# Fitting a minibinder to the helical surface of FliJ

The surface covered by this binder is helical, with aromatic and aliphatic side chains set among glutamines and charged residues. It belongs to the flagellar protein FliJ from Zooshikella, and the binder is a helical miniprotein of 90 residues. All structures and binding outcomes here were computed, and none was checked by experiment.

Target sequence: MEMKRSDRLSTVLRVAEVKEAKVAKQFGRLQEQLLYEQKKLEQLLNYETEYQENAKPAAGRPVTVRRLQQMSQFLTQLTQAVHQQQQQVDNINKHCESLRDVWVEAHQHTQTMQQLLDRYRQEEQRQEEKQEQQDADEVNTQQFIRGKQGQ

Starting binder: MDPEITLYFKASILMVAMGNDQMYELFFENFQDLMESSSREEKIDLLRLFQKLAEEQLERFPDSEEIRRLRELYERVSDYAKESIRESED

Backbone model:
């Protein structure tokens, strides 16, 4: 039993489409995560800036040693959080860039296989039409010949 | 309410929501100190501010494993503050 070239390629195309879809979903989820983590970073940066602007002692209000210690501990935690979140955003961004490249390659592969499949189907259809016309011509010829001899 | 306290609550709440265990404990300790140096009326205002800001964060970033820590802080702070307010009348 002979499989058409297009039938074999159709199976390859289906596999390529599944891979592309999986990578596309992974890429989309990672982009959503990146936006989420960038929003947290933006909030932390805004708080850090606002705190630095408001860290000056209020006029006429003394600041205790305990208050200064609490402010220092808080600022340490805030500065560390900004740094850690920046690193996390950077790492996710690098992963997004890598996964985007994988997705582009998967998409291009799928497009190439689809185009090739379309070409094979067109050629196979042309060959089938050509054979059908030849078969019809042969039948008509045989009927014409027999009609003359029967007379 | 003091803008510095509001900023401290906002930033601390966000850091706890991000899973920062050190900030979780630091915030609770500092919140206790603040309550102990506050009048009953001030304690009520502090609890209201904390709950408002924490609830806004919980609504902004809906259910995730990361936000669970903030829910724990919310309950712990709320329970402590209500008891501290009741004790201030004695």
């Amino acid at each position: 039993m002979e499989m058409k070239r297009s039938d074999r390629l159709s199976t390859v195309l289906r596999v390529a489409e599944v891979k592309e879809a999986k990578v596309a979903k992974q890429f989309g989820r990672l982009q959503e995560q990146l936006l989420y983590e960038q929003k947290k970073l933006e909030q932390l940066l805004n708080y850090e800036t606002e705190y630095q602007e408001n860290a000056k002692p209020a006029a006429g209000r003394p600041v205790t040693v305990r208050r200064l210690q609490q402010m220092s501990q808080f600022l340490t935690q805030l500065t560390q959080a900004v740094h850690q979140q920046q690193q996390q955003v950077d790492n996710i961004n690098k992963h997004c860039e890598s996964l985007r490249d994988v997705w582009v390659e998967a998409h291009q592969h799928t497009q190439t296989m689809q185009q090739l499949l379309d070409r094979y189907r067109q050629e196979e259809q042309r060959q089938e039409e050509k054979q059908e016309q030849q078969d019809a011509d042969e039948v008509n010829t045989q009927q014409f010949i027999r009609g003359k001899q029967g007379q | 309410m003091d803008p510095e306290i509001t900023l401290y609550f906002k930033a601390s709440i966000l850091m706890v929501a991000m899973g920062n265990d050190q900030m979780y404990e630091l915030f609770f300790e500092n919140f206790q100190d603040l309550m102990e140096s506050s009048s009953r009326e001030e304690k009520i205002d502090l609890l209201r501010l904390f709950q408002k800001l924490a609830e806004e964060q919980l609504e902004r970033f809906p259910d995730s494993e990361e936000i669970r820590r903030l829910r724990e802080l919310y309950e712990r702070v709320s329970d402590y503050a209500k008891e501290s307010i009741r004790e201030s009348e004695d």

In the starting model, the binder's first helix lay against the target's Leu44, Tyr47 and Phe74, while its second helix met the target's Arg66, Gln70, Gln73 and Gln77. Each variant was made from, and compared with, the baseline, meaning the leading design at that point.

## 1. E4D

Binder Glu4, early in the first helix, formed a salt bridge with the target's Arg67. Shortening it to aspartate left predicted affinity essentially unchanged, and the baseline stayed. Asp4 hydrogen-bonded to the target's Asn54 instead, suggesting that the bridge was replaceable.

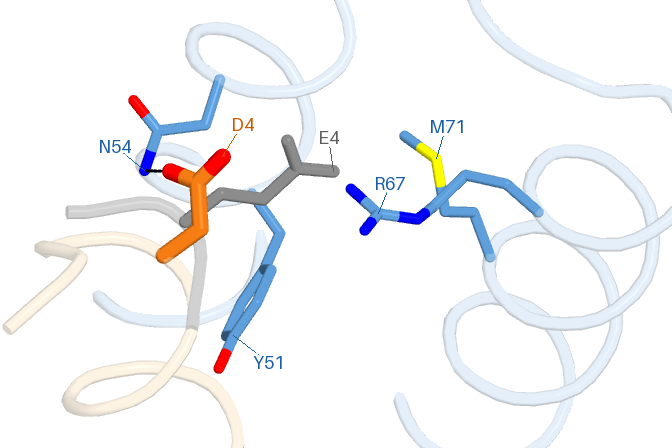
E4D near the target's Tyr51, Asn54, Arg67 and Met71, with the old side chain gray, the new one orange and target residues blue. Each close-up shows one of several predicted models, with close polar atoms joined by dashes; some don't hold up in repeat predictions, and the text doesn't count them.

## 2. L7R/L14I

Both leucines belonged to the binder's first helix: Leu7 rested against the target's Tyr47, Glu50 and Tyr51, and Leu14 against its Gln43, Leu44 and Tyr47. The pair of mutations produced a large predicted loss and was discarded. The binder could no longer be placed reliably, so there were no new contacts to interpret, and this variant could not apportion the blame.

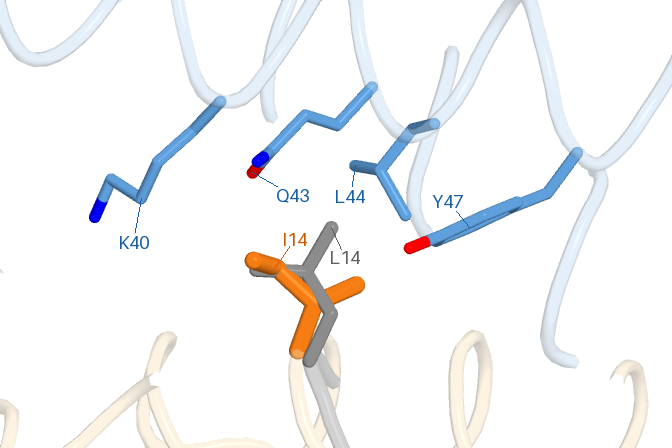
L14I with the target's Lys40, Gln43, Leu44 and Tyr47.

## 3. Y8W/S12M

In the first helix, binder Tyr8 leaned on the target's Phe74, which binder Ser12 only grazed. Enlarging both was predicted to destabilize the complex severely, and neither was kept. Trp8 and Met12 each contacted Phe74, but binder Met15 lost the target's Phe74 and Gln77 while picking up Leu44, and binder Gln22 lost its hydrogen bond to Gln77. The combined bulk probably displaced neighbors that already fitted.

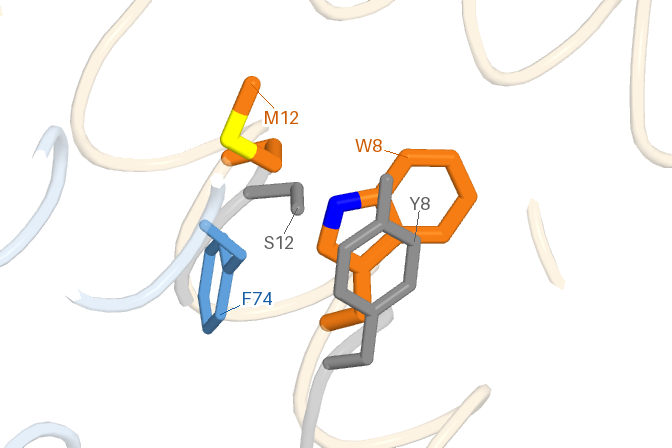
Y8W/S12M around the target's Phe74.

## 4. L7K

Lysine alone replaced binder Leu7, the residue against the target's Tyr47, Glu50 and Tyr51. Predicted affinity decreased, so leucine remained. Lys7 kept contact with Glu50 but left both tyrosines. A nearby opposite charge apparently could not make up for uncovering the aromatic rings.

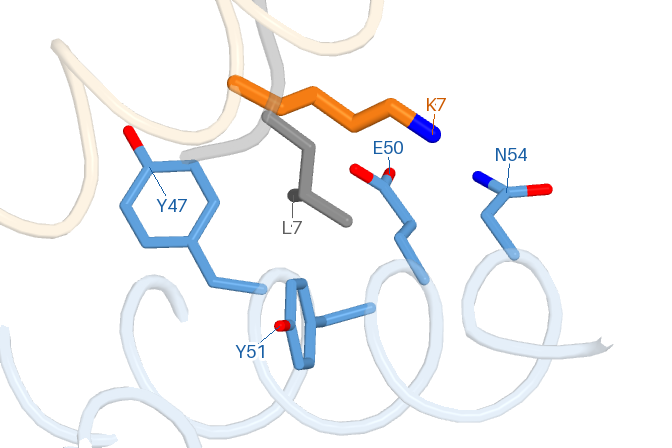
L7K with the target's Tyr47, Glu50, Tyr51 and Asn54.

## 5. L14I

This variant changed only binder Leu14, which spanned the target's Gln43, Leu44 and Tyr47. The result was a predicted loss, and the baseline held. Of those partners, Ile14 retained only Leu44, although binder Phe61 gained contact with the target's Lys40. Isoleucine is just as hydrophobic but branches closer to the backbone, so shape was the likely problem.

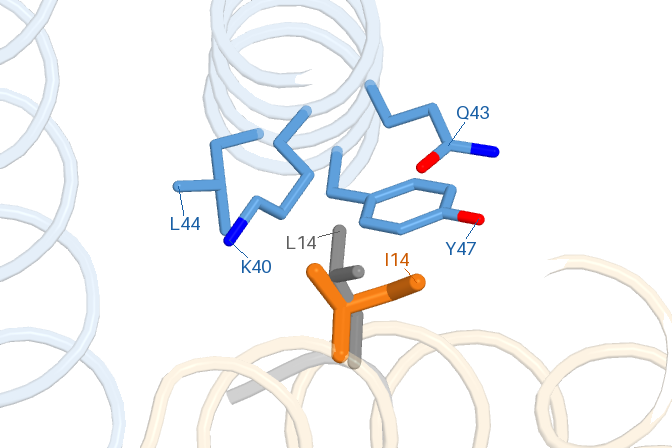
L14I among the target's Lys40, Gln43, Leu44 and Tyr47.

## 6. Y8F

Binder Tyr8, lying against the target's Phe74, was stripped of its hydroxyl. This was predicted to stabilize the complex, and the variant became the baseline. Phe8 kept the same partner, while binder Leu14 gained the target's Lys40 and binder Glu66 gained its Tyr36. A plain ring may suit this nonpolar spot better and let the binder settle, though the local contacts alone did not explain the gain.

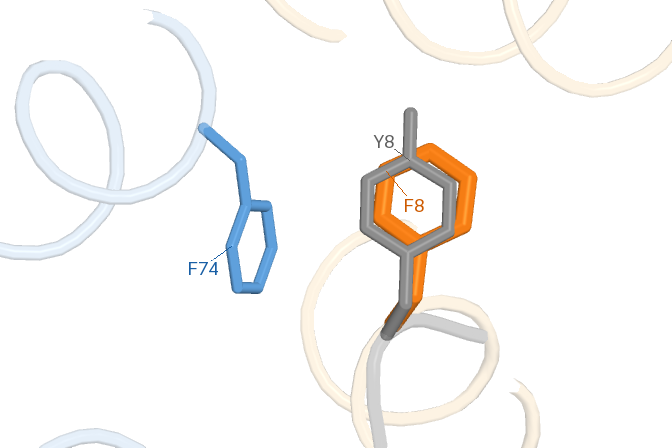
Y8F beside the target's Phe74.

## 7. F8V/L26Y

Binder Phe8 touched the target's Phe74, and Leu26, in the binder's second helix, touched the target's Gln73. With the first made smaller and the second larger, predicted affinity fell sharply, and both mutations were dropped.

Val8 reached the target's Tyr51 and Phe74, while Tyr26 contacted its Gln73 and Phe74 and hydrogen-bonded to the backbone of Gln70. However, hydrogen bonds from binder Asn20 to target Gln77 and from binder Asn30 to target Gln70 disappeared, as did the contact between binder Leu14 and target Lys40. The new contacts seem to have come at the expense of the wider fit, though neither mutation was tested alone.

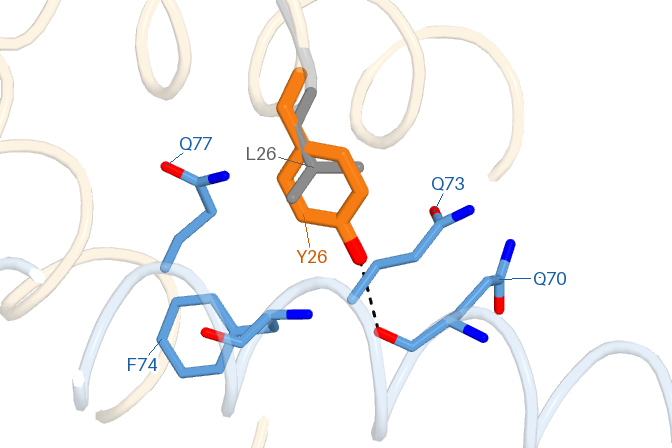
L26Y with the target's Gln70, Gln73, Phe74 and Gln77.

## 8. F61L

Binder Phe61, in the loop after the third helix, lay against the target's Tyr36. Leucine made no appreciable difference to predicted affinity and was not adopted. Leu61 only brushed the tyrosine, so this aromatic pairing probably contributed little.

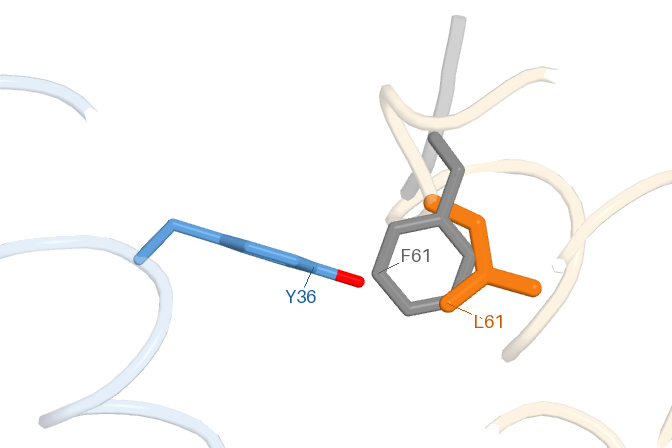
F61L next to the target's Tyr36.

## 9. L34Q/P62T

Neither Leu34, in the binder's second helix, nor Pro62, in the loop after its third, had a consistent partner on the target. Together the mutations gave a predicted gain, and both joined Y8F in the baseline.

Gln34 still made no lasting contact, but the backbone of Thr62 hydrogen-bonded to the target's Tyr36. Binder Leu26 gained the target's Gln70 and Phe74, and binder Asp33 nestled against its Arg66, while binder Asn30 and Phe61 lost their packing with target Gln70 and Tyr36, respectively. Replacing proline frees a backbone NH and loosens a loop, which may have helped, but an indirect effect of Gln34 was equally possible.

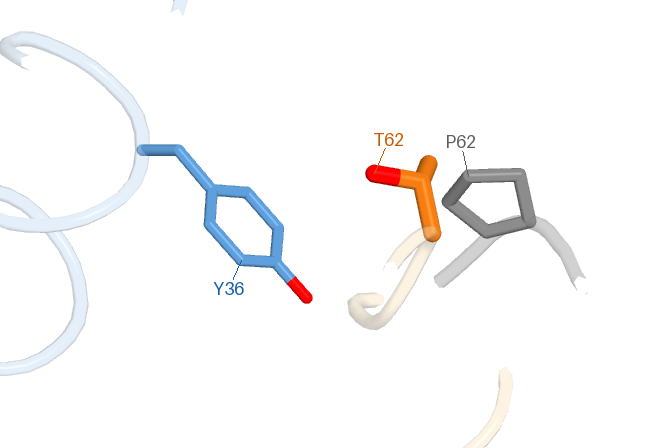
P62T beside the target's Tyr36.

## 10. M18P

Late in the first helix, binder Met18 reached the target's Lys40, Leu44 and Gln85. Proline was predicted to destabilize the complex greatly and was rejected. Pro18 had no stable target contact, binder Met15 and Asn20 let go of the target's Gln77, and binder Leu26 left its Gln70. Proline cannot donate a helical hydrogen bond, so the damage probably involved backbone distortion as well as the missing side chain.

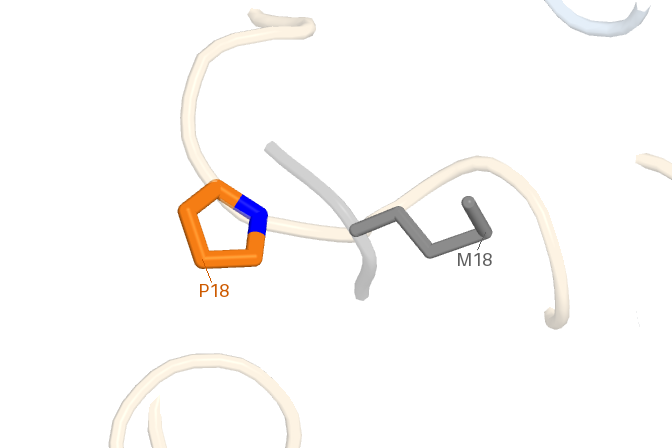
M18P, with the old binder laid onto the new pose and no target residue close enough to be drawn.

## 11. L7T

Threonine took the place of binder Leu7, against the target's Tyr47, Glu50 and Tyr51. There was neither a clear predicted gain nor a loss, and leucine stayed. Thr7 preserved those contacts and added hydrogen bonds to the target's Glu50 and Asn54. Binder Pro3 and Glu4 also gained contacts, but binder Met15 and Met23 lost the target's Gln77, and Leu26 lost its Gln70. Unlike lysine, threonine still covered the tyrosines, which may explain why it was tolerated.

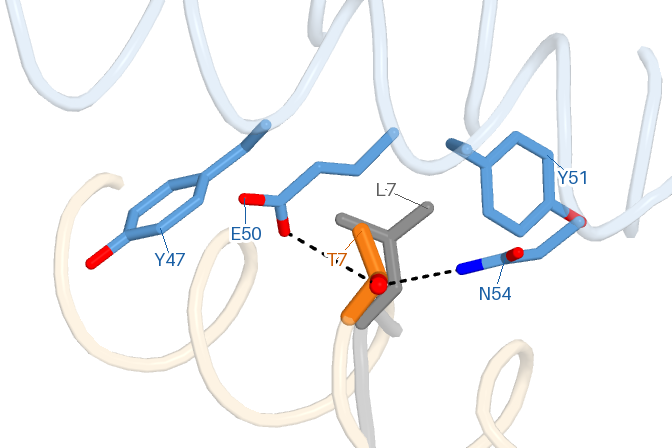
L7T with the target's Tyr47, Glu50, Tyr51 and Asn54.

## 12. Q22P

Binder Gln22, at the start of the second helix, hydrogen-bonded to the target's Gln77. Predicted affinity held steady with proline, leaving the baseline in place. Pro22 hardly reached Gln77, so the bond appeared dispensable. A helix's first turn generally accommodates proline, which could explain the contrast with position 18.

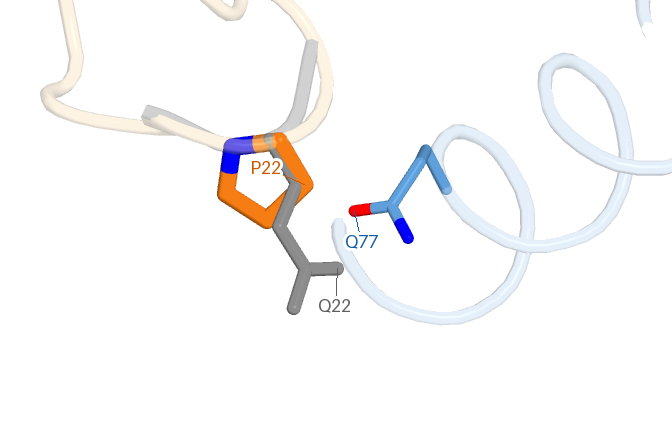
Q22P near the target's Gln77.

## 13. R60L

In the binder's third helix, Arg60 rested against the target's Gln43. Exchanging it for leucine was predicted to leave the complex about as stable, and it was not retained. Leu60 made only glancing contact with the target's Tyr36 and Gln43, and binder Glu66 came near the like-charged target Glu37. This edge position seemed to need no particular grip.

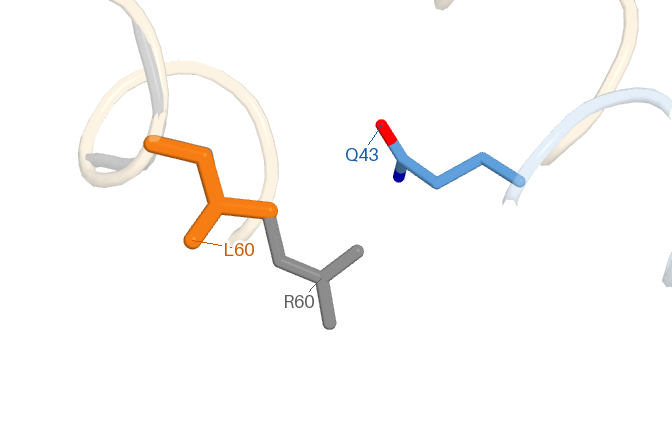
R60L beside the target's Gln43.

## 14. Q22P/F61L

This variant combined mutations at binder Gln22, hydrogen-bonded to the target's Gln77, and binder Phe61, which by now only skimmed the target's Tyr36 and Lys40. Predicted affinity was much the same, so the baseline stood. Pro22 and Leu61 just grazed Gln77 and Tyr36, respectively. Binder Leu14, Met23 and Arg60 also lost the target's Tyr47, Gln77 and Gln43, in that order, and the contacts did not explain why this cost so little.

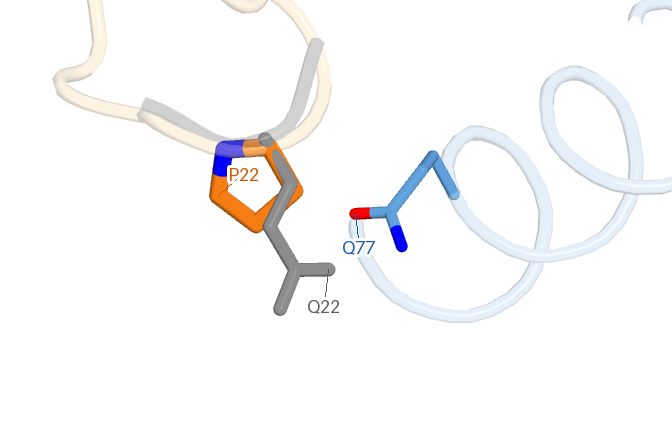
Q22P with the target's Gln77.

## 15. E55D

Glu55, in the binder's third helix, had no regular contact with the target. Aspartate brought no real change in predicted affinity and was not carried forward. Asp55 also stayed clear of the interface, although binder Asn30 regained packing with the target's Gln70. Little would be expected from shortening an acidic side chain here.

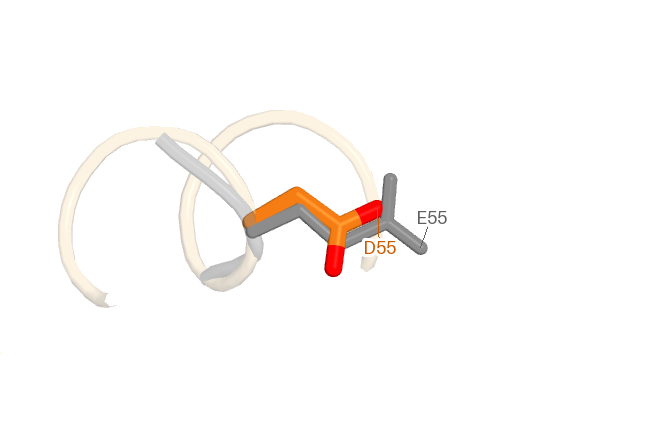
E55D, with no target residue close enough to be drawn.

## 16. E4R

The charge of binder Glu4, salt-bridged to the target's Arg67, was reversed. The complex was predicted to be about as stable as before, and glutamate remained. Arg4 lay against the target's Asn54 instead. As with E4D, the bridge vanished without evident cost, plausibly because exposed ion pairs compete with water.

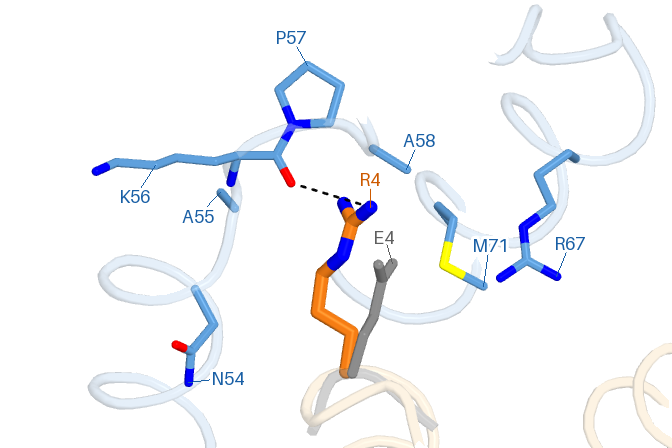
E4R with target residues including Asn54, Arg67 and Met71.

## 17. M18Q

Binder Met18, in contact with the target's Lys40, Leu44 and Gln85, became glutamine. Predicted affinity stayed roughly level, and methionine was kept. Gln18 traded that packing for a hydrogen bond to Gln85, while binder Leu14 lost the target's Tyr47. Glutamine is similar in length and comfortable in helices, which supported the idea that proline had harmed the backbone.

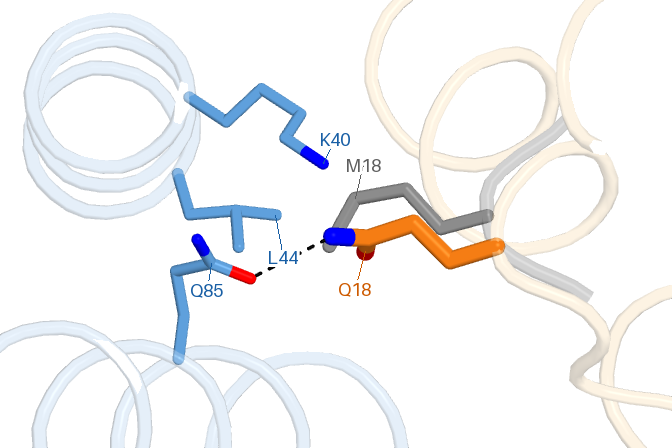
M18Q with the target's Lys40, Leu44 and Gln85.

## The final design and what FliJ asks of a binder

The best design overall was variant 9, carrying Y8F/L34Q/P62T. It showed a predicted gain over the start, and its interface was modelled with confidence.

Final binder: MDPEITLFFKASILMVAMGNDQMYELFFENFQDQMESSSREEKIDLLRLFQKLAEEQLERFTDSEEIRRLRELYERVSDYAKESIRESED

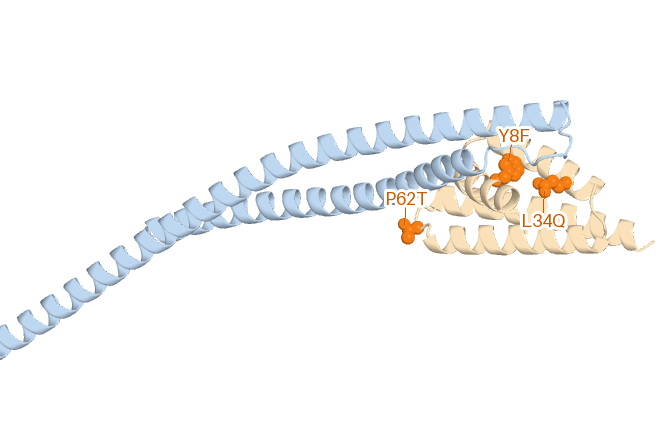
The final complex, with the target pale blue, the binder pale orange and side chains that differ from the start as orange spheres.

The predictions favored a closely fitted, mostly nonpolar first helix. Binder position 7 needed to cover the target's Tyr47 and Tyr51, as leucine and threonine did. Position 8 did best with phenylalanine against the target's Phe74, and position 14 preferred leucine to isoleucine beside the target's Leu44. Binder Ala11, Met15 and Met23 completed the modelled core around Phe74, but were never varied. Position 18 accepted either methionine or glutamine.

Around that core, binder Asn20, Asn30 and Asp33 supplied polar contacts to the target's Gln77, Gln70 and Arg66, and Thr62, favored in combination with Gln34, offered its backbone to the target's Tyr36. Binder positions 4, 22, 55, 60 and 61 tolerated the substitutions tried.

The predictions argued against a long, positively charged side chain at binder position 7, proline at 18, and the pairs Y8W/S12M and F8V/L26Y. They favored preserving the fit of the whole helical face over adding contacts at any one residue.